Engineer: The target is a 7-deoxyloganetin glucosyltransferase-like protein from Punica granatum.

Target sequence: MASNRSSMKHHVVCLPIPTQSHISAMLKLAKLLHHRGLCITFVNTEFNHRRMLDAEGPMFLSDLPFGLQFVAIPDGLPPSQANATQDIVSLCESTRFLMGAPFCTLIGDLNEMAGSGSGLIPPVSCIMADGFMTFCAYPASETFGIPVVNLWTIAACALMGLMHYPKLKEKGLTPPKGKP

Starting minibinder: HHPISDEEVEDFRPLGAFAVEIIKMPFLENLDLLHIILEVIAELARLFISQESYNKLQAKFAEFEAATTDEEKARILEEVMEIFQEAFEEALNN

Folding the sequences together gives this model.
């Protein structure tokens, strides 16, 4: 059954923690999955999307292979310059309280575009998210009936322990069995 | 022969080992998708987990290839996730 697929049957939406280290890691994973024949939508915040385009140059999006795309959603934070560093406490607040609704809208839009029958991009098959992004991923999963693959890194577990572990534990949003 | 170079895997070192959790949904029709995702994650983790854990994962992926029923495939992927969890716990403890 492990034959290569020549057409894109599955569409994975990738949702990283919106910090550069997690964005970089998730993007490398996304590109490997795309190489395996998966359609990929990689989700940036508008801040990070602008930053990426500034760094990559004007040909970046036009040079993308078929089935790999980047989309931007608002993070709900006050505007800042593209070269600034966003505060980590503000980012955590954004992921918990502000990004869920735009993310759900995005999933709905992607599925509507697939349902119109004009594109070669299939409906969203699953959400692959950094584990810290459960406040965005789980509501979308519940709304659209789409599975979530949570990727828990040691860095994400350390961040959760420093920021809001007791509150997140109450909501069942902590990593699978482990120390932190 | 790894599909991902050691240099590319080393870029993930600051993040450490990976644990994988799949949120249960009644959607077993996507088992082949999950297999692809977990297989790639195993390659990204190979320098950060023990050779024993990596070999166990590769053996389970081979079992998945040979499996003929969705129930067997789902069971194998659950075992893969258990191996990831064990490897992640080892990395957290040193």
């Amino acid at each position: 059954m492990a034959s290569n697929r020549s057409s894109m049957k599955h569409h994975v939406v990738c949702l990283p923690i919106p910090t550069q280290s997690h964005i970089s890691a998730m993007l490398k994973l996304a590109k490997l999955l795309h190489h395996r024949g998966l359609c990929i939508t990689f989700v940036n915040t508008e801040f990070n999307h602008r930053r990426m385009l500034d760094a990559e140059g004007p040909m970046f999006l036009s040079d993308l292979p078929f089935g790999l795309q980047f989309v931007a959603i608002p993070d709900g934070l006050p505007p800042s310059q593209a070269n600034a560093t966003q505060d980590i406490v503000s980012l955590c607040e954004s992921t918990r309280f502000l990004m869920g609704a735009p993310f759900c809208t995005l999933i709905g839009d992607l599925n509507e575009m697939a349902g119109s029958g004009s594109g070669l991009i299939p409906p969203v098959s699953c959400i692959m998210a950094d584990g810290f992004m459960t406040f965005c991923a789980y509501p979308a999963s519940e709304t659209f009936g789409i599975p979530v693959v949570n990727l828990w890194t040691i860095a994400a577990c350390a961040l959760m322990g420093l920021m809001h572990y007791p509150k997140l534990k109450e909501k069942g949003l902590t990593p699978p069995k482990g120390k932190p | 022969h790894h599909p991902i170079s050691d240099e590319e895997v080393e870029d993930f070192r600051p993040l450490g080992a990976f644990a994988v959790e799949i949120i249960k949904m009644p959607f077993l029709e996507n088992l082949d998708l999950l297999h692809i995702i977990l297989e790639v994650i195993a390659e990204l983790a190979r320098l950060f987990i023990s050779q024993e854990s990596y070999n166990k994962l590769q053996a389970k992926f081979a079992e998945f290839e040979a499996a003929t029923t969705d129930e067997e495939k789902a069971r194998i992927l659950e075992e893969v996730m258990e191996i990831f969890q064990e490897a992640f716990e080892e990395a957290l403890n040193n």

All structures and changes in binding discussed here are computed predictions, not measurements.

The first step makes two binder swaps, Ile22Val and Ile23Ser. Ile22 grazes target Val148 and Val149, while Ile23 rests against target Tyr138 and shares a backbone hydrogen bond with Val148. Does affinity go up or down?

Analyst: Up, by prediction, so this becomes the parent sequence for further swaps. Val22 keeps the same light contacts. Ser23 leaves Tyr138 but adds a hydrogen bond to Val148's backbone, which may secure the strand pairing, though neither swap is isolated.

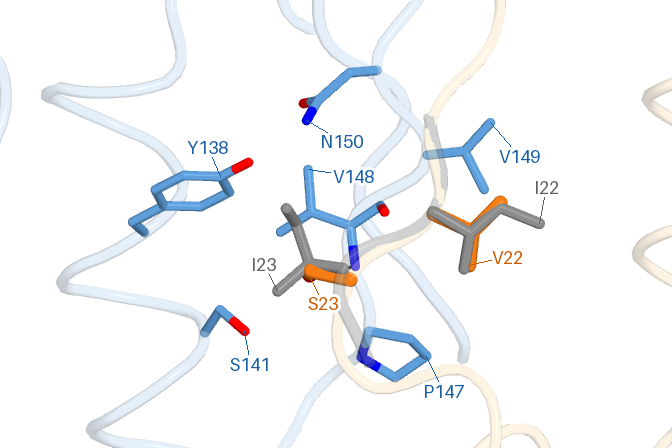
Ile23Ser and Ile22Val, old side chains gray and new orange, with target residues including Tyr138 and Val148 in blue. Each close-up shows one of several predicted models, with close polar atoms joined by dashes; the text goes by what most predictions agree on, which may be fewer bonds.

Engineer: Binder Ala17 and Glu21 make backbone hydrogen bonds to target Ile154 and Asn150, respectively. What is the predicted effect of Ala17Pro with Glu21Gln?

Analyst: None. Proline, lacking an amide hydrogen, loses the Ile154 bond, and binder Leu15 loses backbone bonds too. Gln21 adds a hydrogen bond and packing with target Trp152, perhaps compensating. The parent sequence stays.

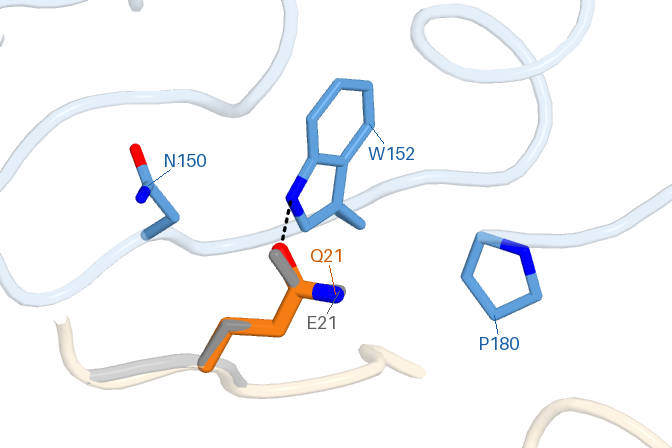
Glu21Gln beside target Asn150 and Trp152.

Engineer: Would Ala17Val, replacing that same backbone-bonded alanine, be a step backward?

Analyst: No, the prediction is more like standing still. Val17 only brushes target Trp152 and Thr153, so the lost Ile154 bond seems dispensable.

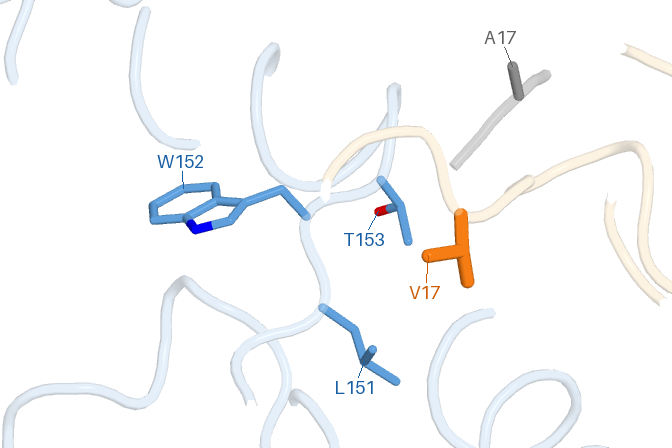
Ala17Val near target Trp152 and Thr153, with the old binder overlaid on the new pose.

Engineer: Binder Phe88 lies against target Thr153, Ile154 and Cys157, and Glu21 pairs with target Asn150. Tell me whether Glu21Gln with Phe88Tyr affects binding.

Analyst: It doesn't appear to in the model. Gln21 keeps the backbone bond, and Tyr88 loses only Cys157, apparently a minor contact.

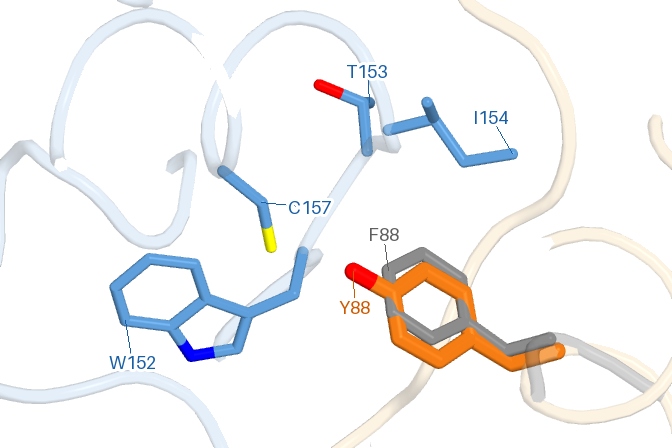
Phe88Tyr beside target Thr153, Ile154 and Cys157.

Engineer: Binder Ala19 pairs its backbone with target Trp152, and binder Leu33 contacts target His10 and Leu38. Which way does Ala19Leu with Leu33Thr push affinity?

Analyst: Down, as computed, so both are dropped. Leu19 adds packing against Trp152, while Thr33 trades Leu38 for hydrogen bonds to target His10 and Ser125. Binder Leu15 and Val40 lose contacts as well. Either swap could be responsible.

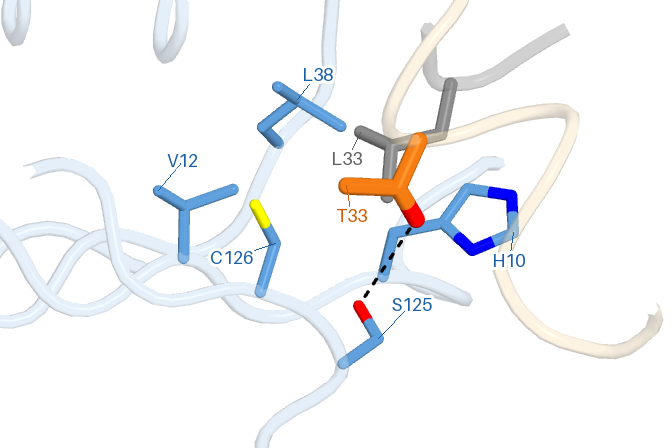
Leu33Thr among target His10, Leu38 and Ser125.

Engineer: Take Ala19Leu alone, opposite target Trp152. What is the predicted consequence?

Analyst: Decline. Leu19 keeps the backbone bond and leans on Trp152, but binder Phe18 and Ile41 lose target Leu151 and Leu29, respectively. The larger side chain may shift how the binder sits.

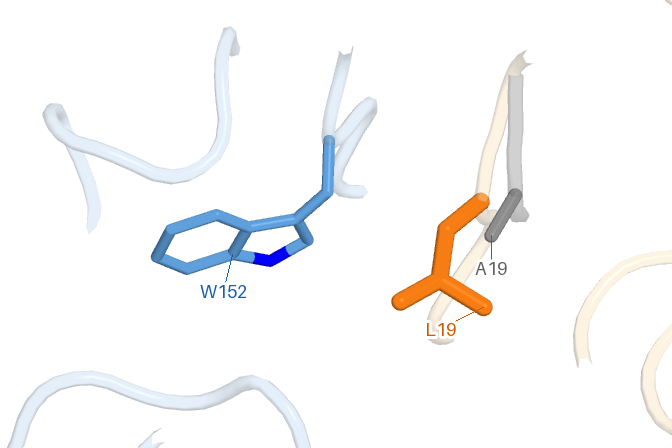
Ala19Leu beside target Trp152.

Engineer: Would Ala19Thr, at that same pairing with Trp152, set the binder back?

Analyst: No, predicted binding holds level. The backbone bond persists, though binder Val40 loses target Arg36. Threonine is smaller than leucine and suits strands, which may explain the tolerance. The parent sequence keeps alanine.

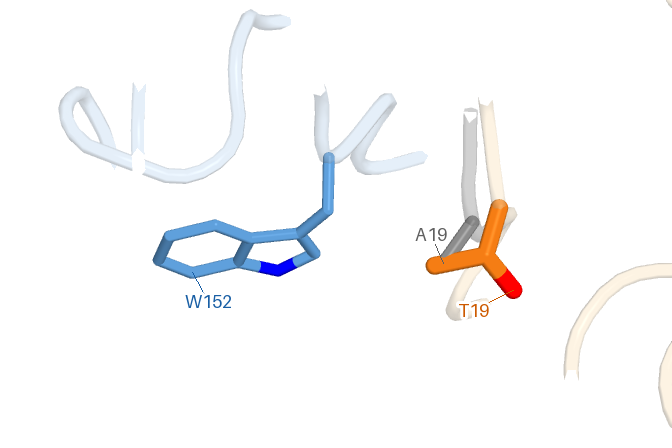
Ala19Thr beside target Trp152.

Engineer: Binder Pro26, in a loop, has no lasting target contact, while the helical Leu44 touches target Leu29. Does Pro26Gly with Leu44Ala affect binding?

Analyst: It seems to: predicted binding improves, and both enter the parent sequence. Gly26 skims target Gly145 and Pro147. Ala44 hardly reaches Leu29, which now meets binder Phe12 and loses binder Val40 and Ile41. A freer loop or a slimmer helix face might let the binder settle differently, but the effects aren't separated.

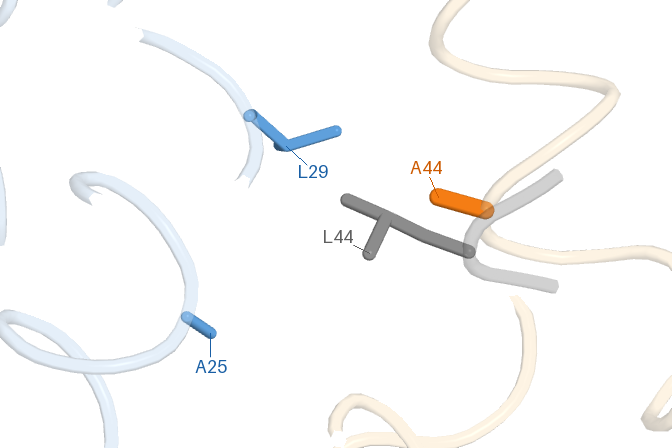
Leu44Ala near target Ala25 and Leu29.

Engineer: Binder Asp11 forms a salt bridge with target Lys28, and Phe88 covers target Thr153, Ile154 and Cys157. Does Asp11Leu with Phe88Leu raise or lower affinity?

Analyst: Neither, the model suggests. Leu11 touches Lys28 without the charge pairing, and Leu88 retains only Ile154. New packing elsewhere, including binder Ile37 against target Cys126, may offset the losses.

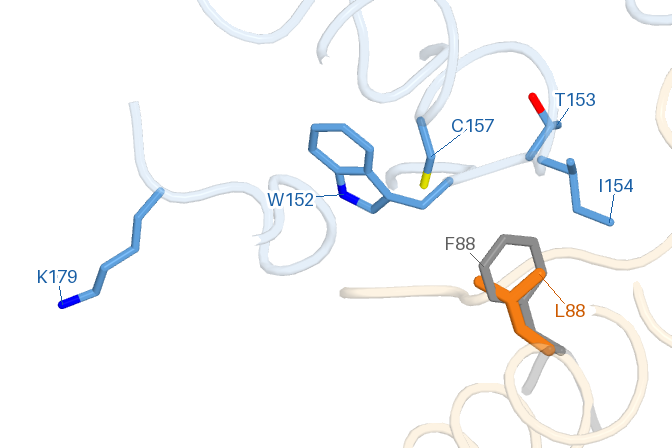
Phe88Leu near target Thr153, Ile154 and Cys157.

Engineer: Binder Ser23 hydrogen-bonds to the backbone of target Val148. Give me a verdict on the computed effect of Ser23Glu.

Analyst: None. Glu23 keeps the backbone pairing and exchanges serine's extra bond for a salt bridge to target Lys171, plausibly an even trade. Serine stays.

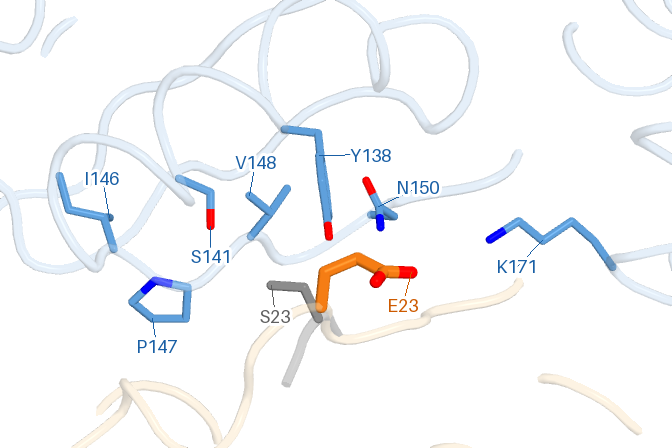
Ser23Glu with target Val148 and Lys171.

Engineer: Binder Phe12 sits against target Ala25, Lys28 and Leu29, and binder Leu33 against target His10, Val12, Leu38 and Ser125. Would Phe12Val with Leu33Phe be a step backward?

Analyst: Yes, predicted binding worsens. The new valine reaches only Lys28, and binder Leu15 loses target His22 and Thr153, while Phe33 adds target Cys126. Thinner packing around position 12 or crowding at 33 could be the cause.

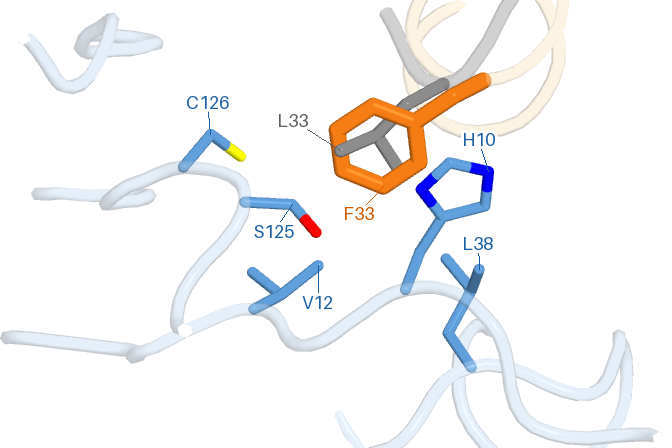
Leu33Phe among target His10, Leu38 and Cys126.

Engineer: Back to binder Asp11, paired with target Lys28, and Phe88, on the patch around target Ile154. Does Asp11Glu with Phe88Ile change binding?

Analyst: Not according to the prediction. Glu11 preserves the charge and the salt bridge. Ile88 touches just Ile154, suggesting again that the ring is optional.

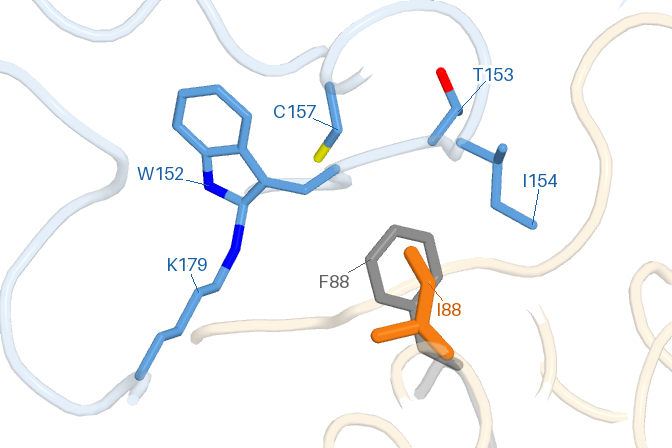
Phe88Ile near target Ile154 and Cys157.

Engineer: Binder Val20 contacts target Leu151, and Met25 lies along target Glu142 and Gly145. Do you expect Val20Lys with Met25Ser to move affinity up or down?

Analyst: Neither direction is predicted. Lys20 bonds through its backbone to target Asn150 and touches Trp152, while Ser25 bonds to target Ser141's backbone. Losses elsewhere, including binder Asp11's salt bridge, may cancel those gains.

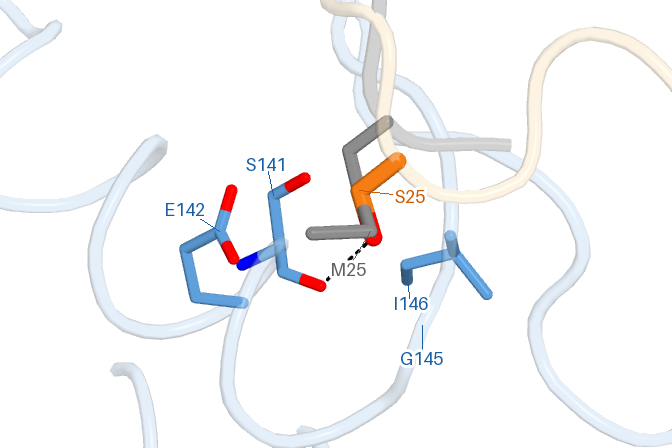
Met25Ser beside target Ser141, Glu142 and Gly145.

Engineer: Binder Phe12 spans target Ala25, Lys28 and Leu29, and Phe88 spans target Thr153, Ile154 and Cys157. What is the modelled effect of Phe12Leu with Phe88Tyr?

Analyst: None. Leu12 keeps only Lys28, and Tyr88 loses Cys157. Valine at 12 gives up the same contacts, so that loss alone doesn't explain the decline with Phe12Val and Leu33Phe.

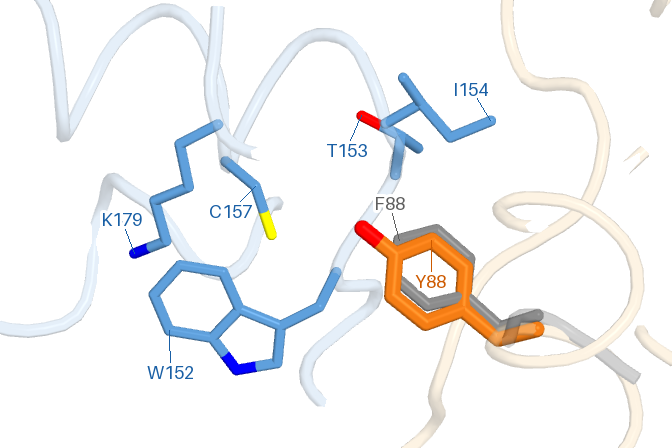
Phe88Tyr with target Thr153, Ile154 and Cys157.

Engineer: Binder Ile37 nestles against target Leu33 and Val149, and Phe12 against the helix bearing target Lys28. Would Phe12Met with Ile37Val lose ground?

Analyst: No, predicted binding stands still. Both replacements are hydrophobic and keep the same partners, which probably accounts for it. The parent sequence is unchanged.

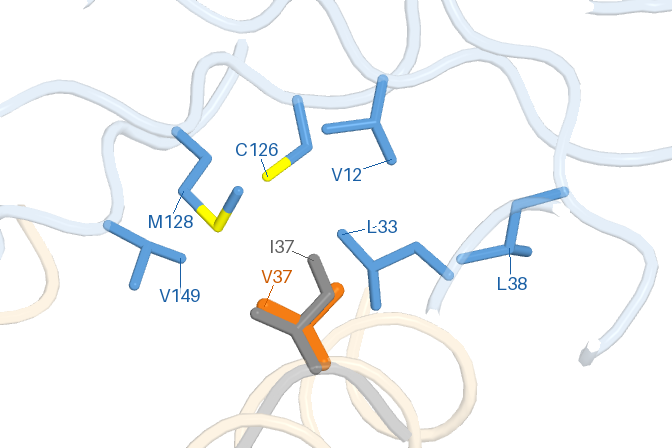
Ile37Val beside target Leu33 and Val149.

Engineer: Binder Phe18, just before the strand, touches target Thr153. Tell me whether Phe18Ala affects binding.

Analyst: It seems to: computed binding improves, and Ala18 joins the parent sequence. It reaches both target Leu151 and Thr153. Binder Pro14 gains packing with target Ser21 and His22, plus a hydrogen bond to the latter, while binder Phe12 and Leu15 shed contacts. Removing the ring may let this stretch seat more favorably.

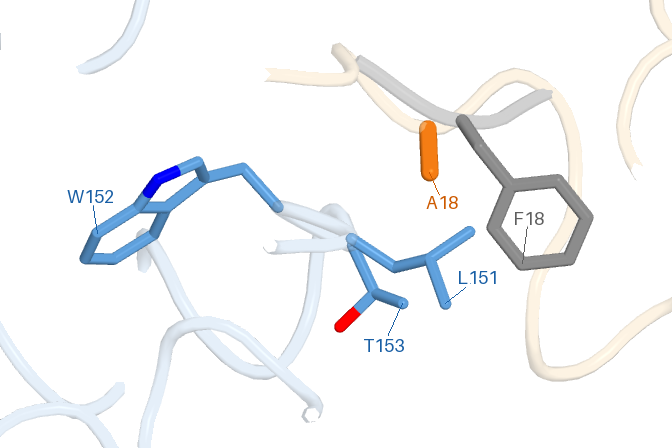
Phe18Ala beside target Leu151, Trp152 and Thr153.

Engineer: Binder Phe88 now contacts target Ile154 and Cys157. Does Phe88Tyr alone push affinity up or down?

Analyst: Neither, by prediction. Tyr88 keeps Ile154 and loses Cys157, and its hydroxyl seems to add nothing.

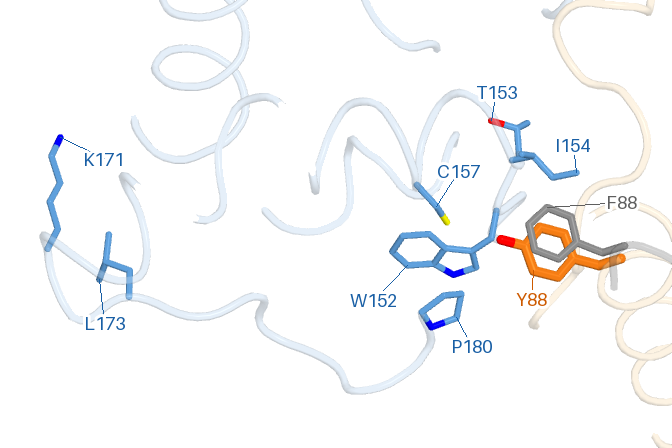
Phe88Tyr near target Ile154 and Cys157.

Engineer: Binder Val40 meets target Leu32, Leu33 and Arg36, and Phe88 still meets target Ile154 and Cys157. What verdict describes the predicted effect of Val40Ala with Phe88Gln?

Analyst: None. Ala40 keeps both leucines but loses Arg36, as does binder Glu39. Gln88 trades its packing for a hydrogen bond to target Trp152's backbone, possibly balancing things. Neither swap is kept.

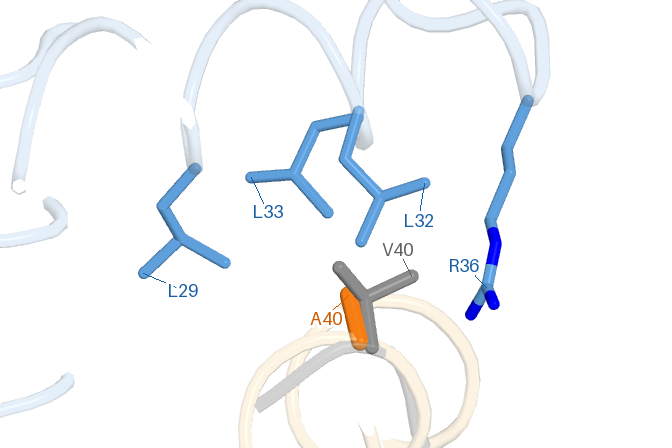
Val40Ala beside target Leu32, Leu33 and Arg36.

Engineer: Which design ranks highest overall?

Analyst: The one carrying Ile22Val, Ile23Ser, Pro26Gly, Leu44Ala and Phe18Ala. It is predicted to bind far better than the start, with a confidently modelled interface.

Its sequence: HHPISDEEVEDFRPLGAAAVEVSKMGFLENLDLLHIILEVIAEAARLFISQESYNKLQAKFAEFEAATTDEEKARILEEVMEIFQEAFEEALNN

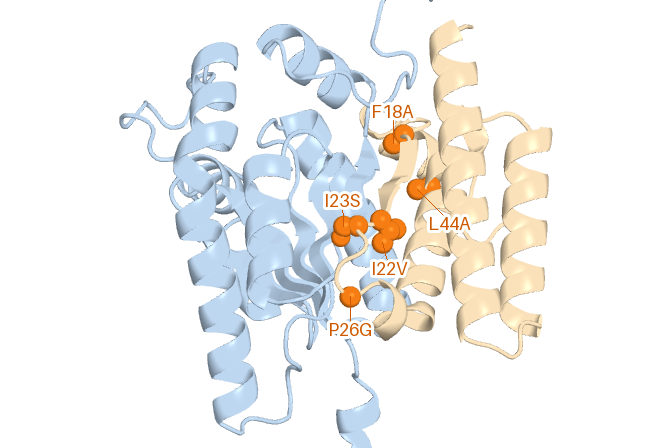
The final complex, target pale blue and binder pale orange, with side chains that differ from the start as orange spheres.

Engineer: What does this target want from a binder?

Analyst: The predictions favor backbone pairing from binder positions 19, 21 and 23 to target Trp152, Asn150 and Val148. Alanine suits 18, alanine or threonine suits 19, and a polar serine or glutamate suits 23.

They also favor hydrophobic cover for target Leu29, Leu32 and Leu33, supplied by binder positions 12, 15, 37, 40 and 41, with binder Leu33 against target His10 and Leu38. Glycine at 26 and alanine at 44 help when introduced together. Acidic residues at 11 and 39 meet target Lys28 and Arg36, though variants lacking either bridge hold level, and position 88 accepts varied side chains.

What the predictions disfavor is bulk in particular places on the binder: phenylalanine at 18, leucine at 19, and phenylalanine at 33 when combined with valine at 12.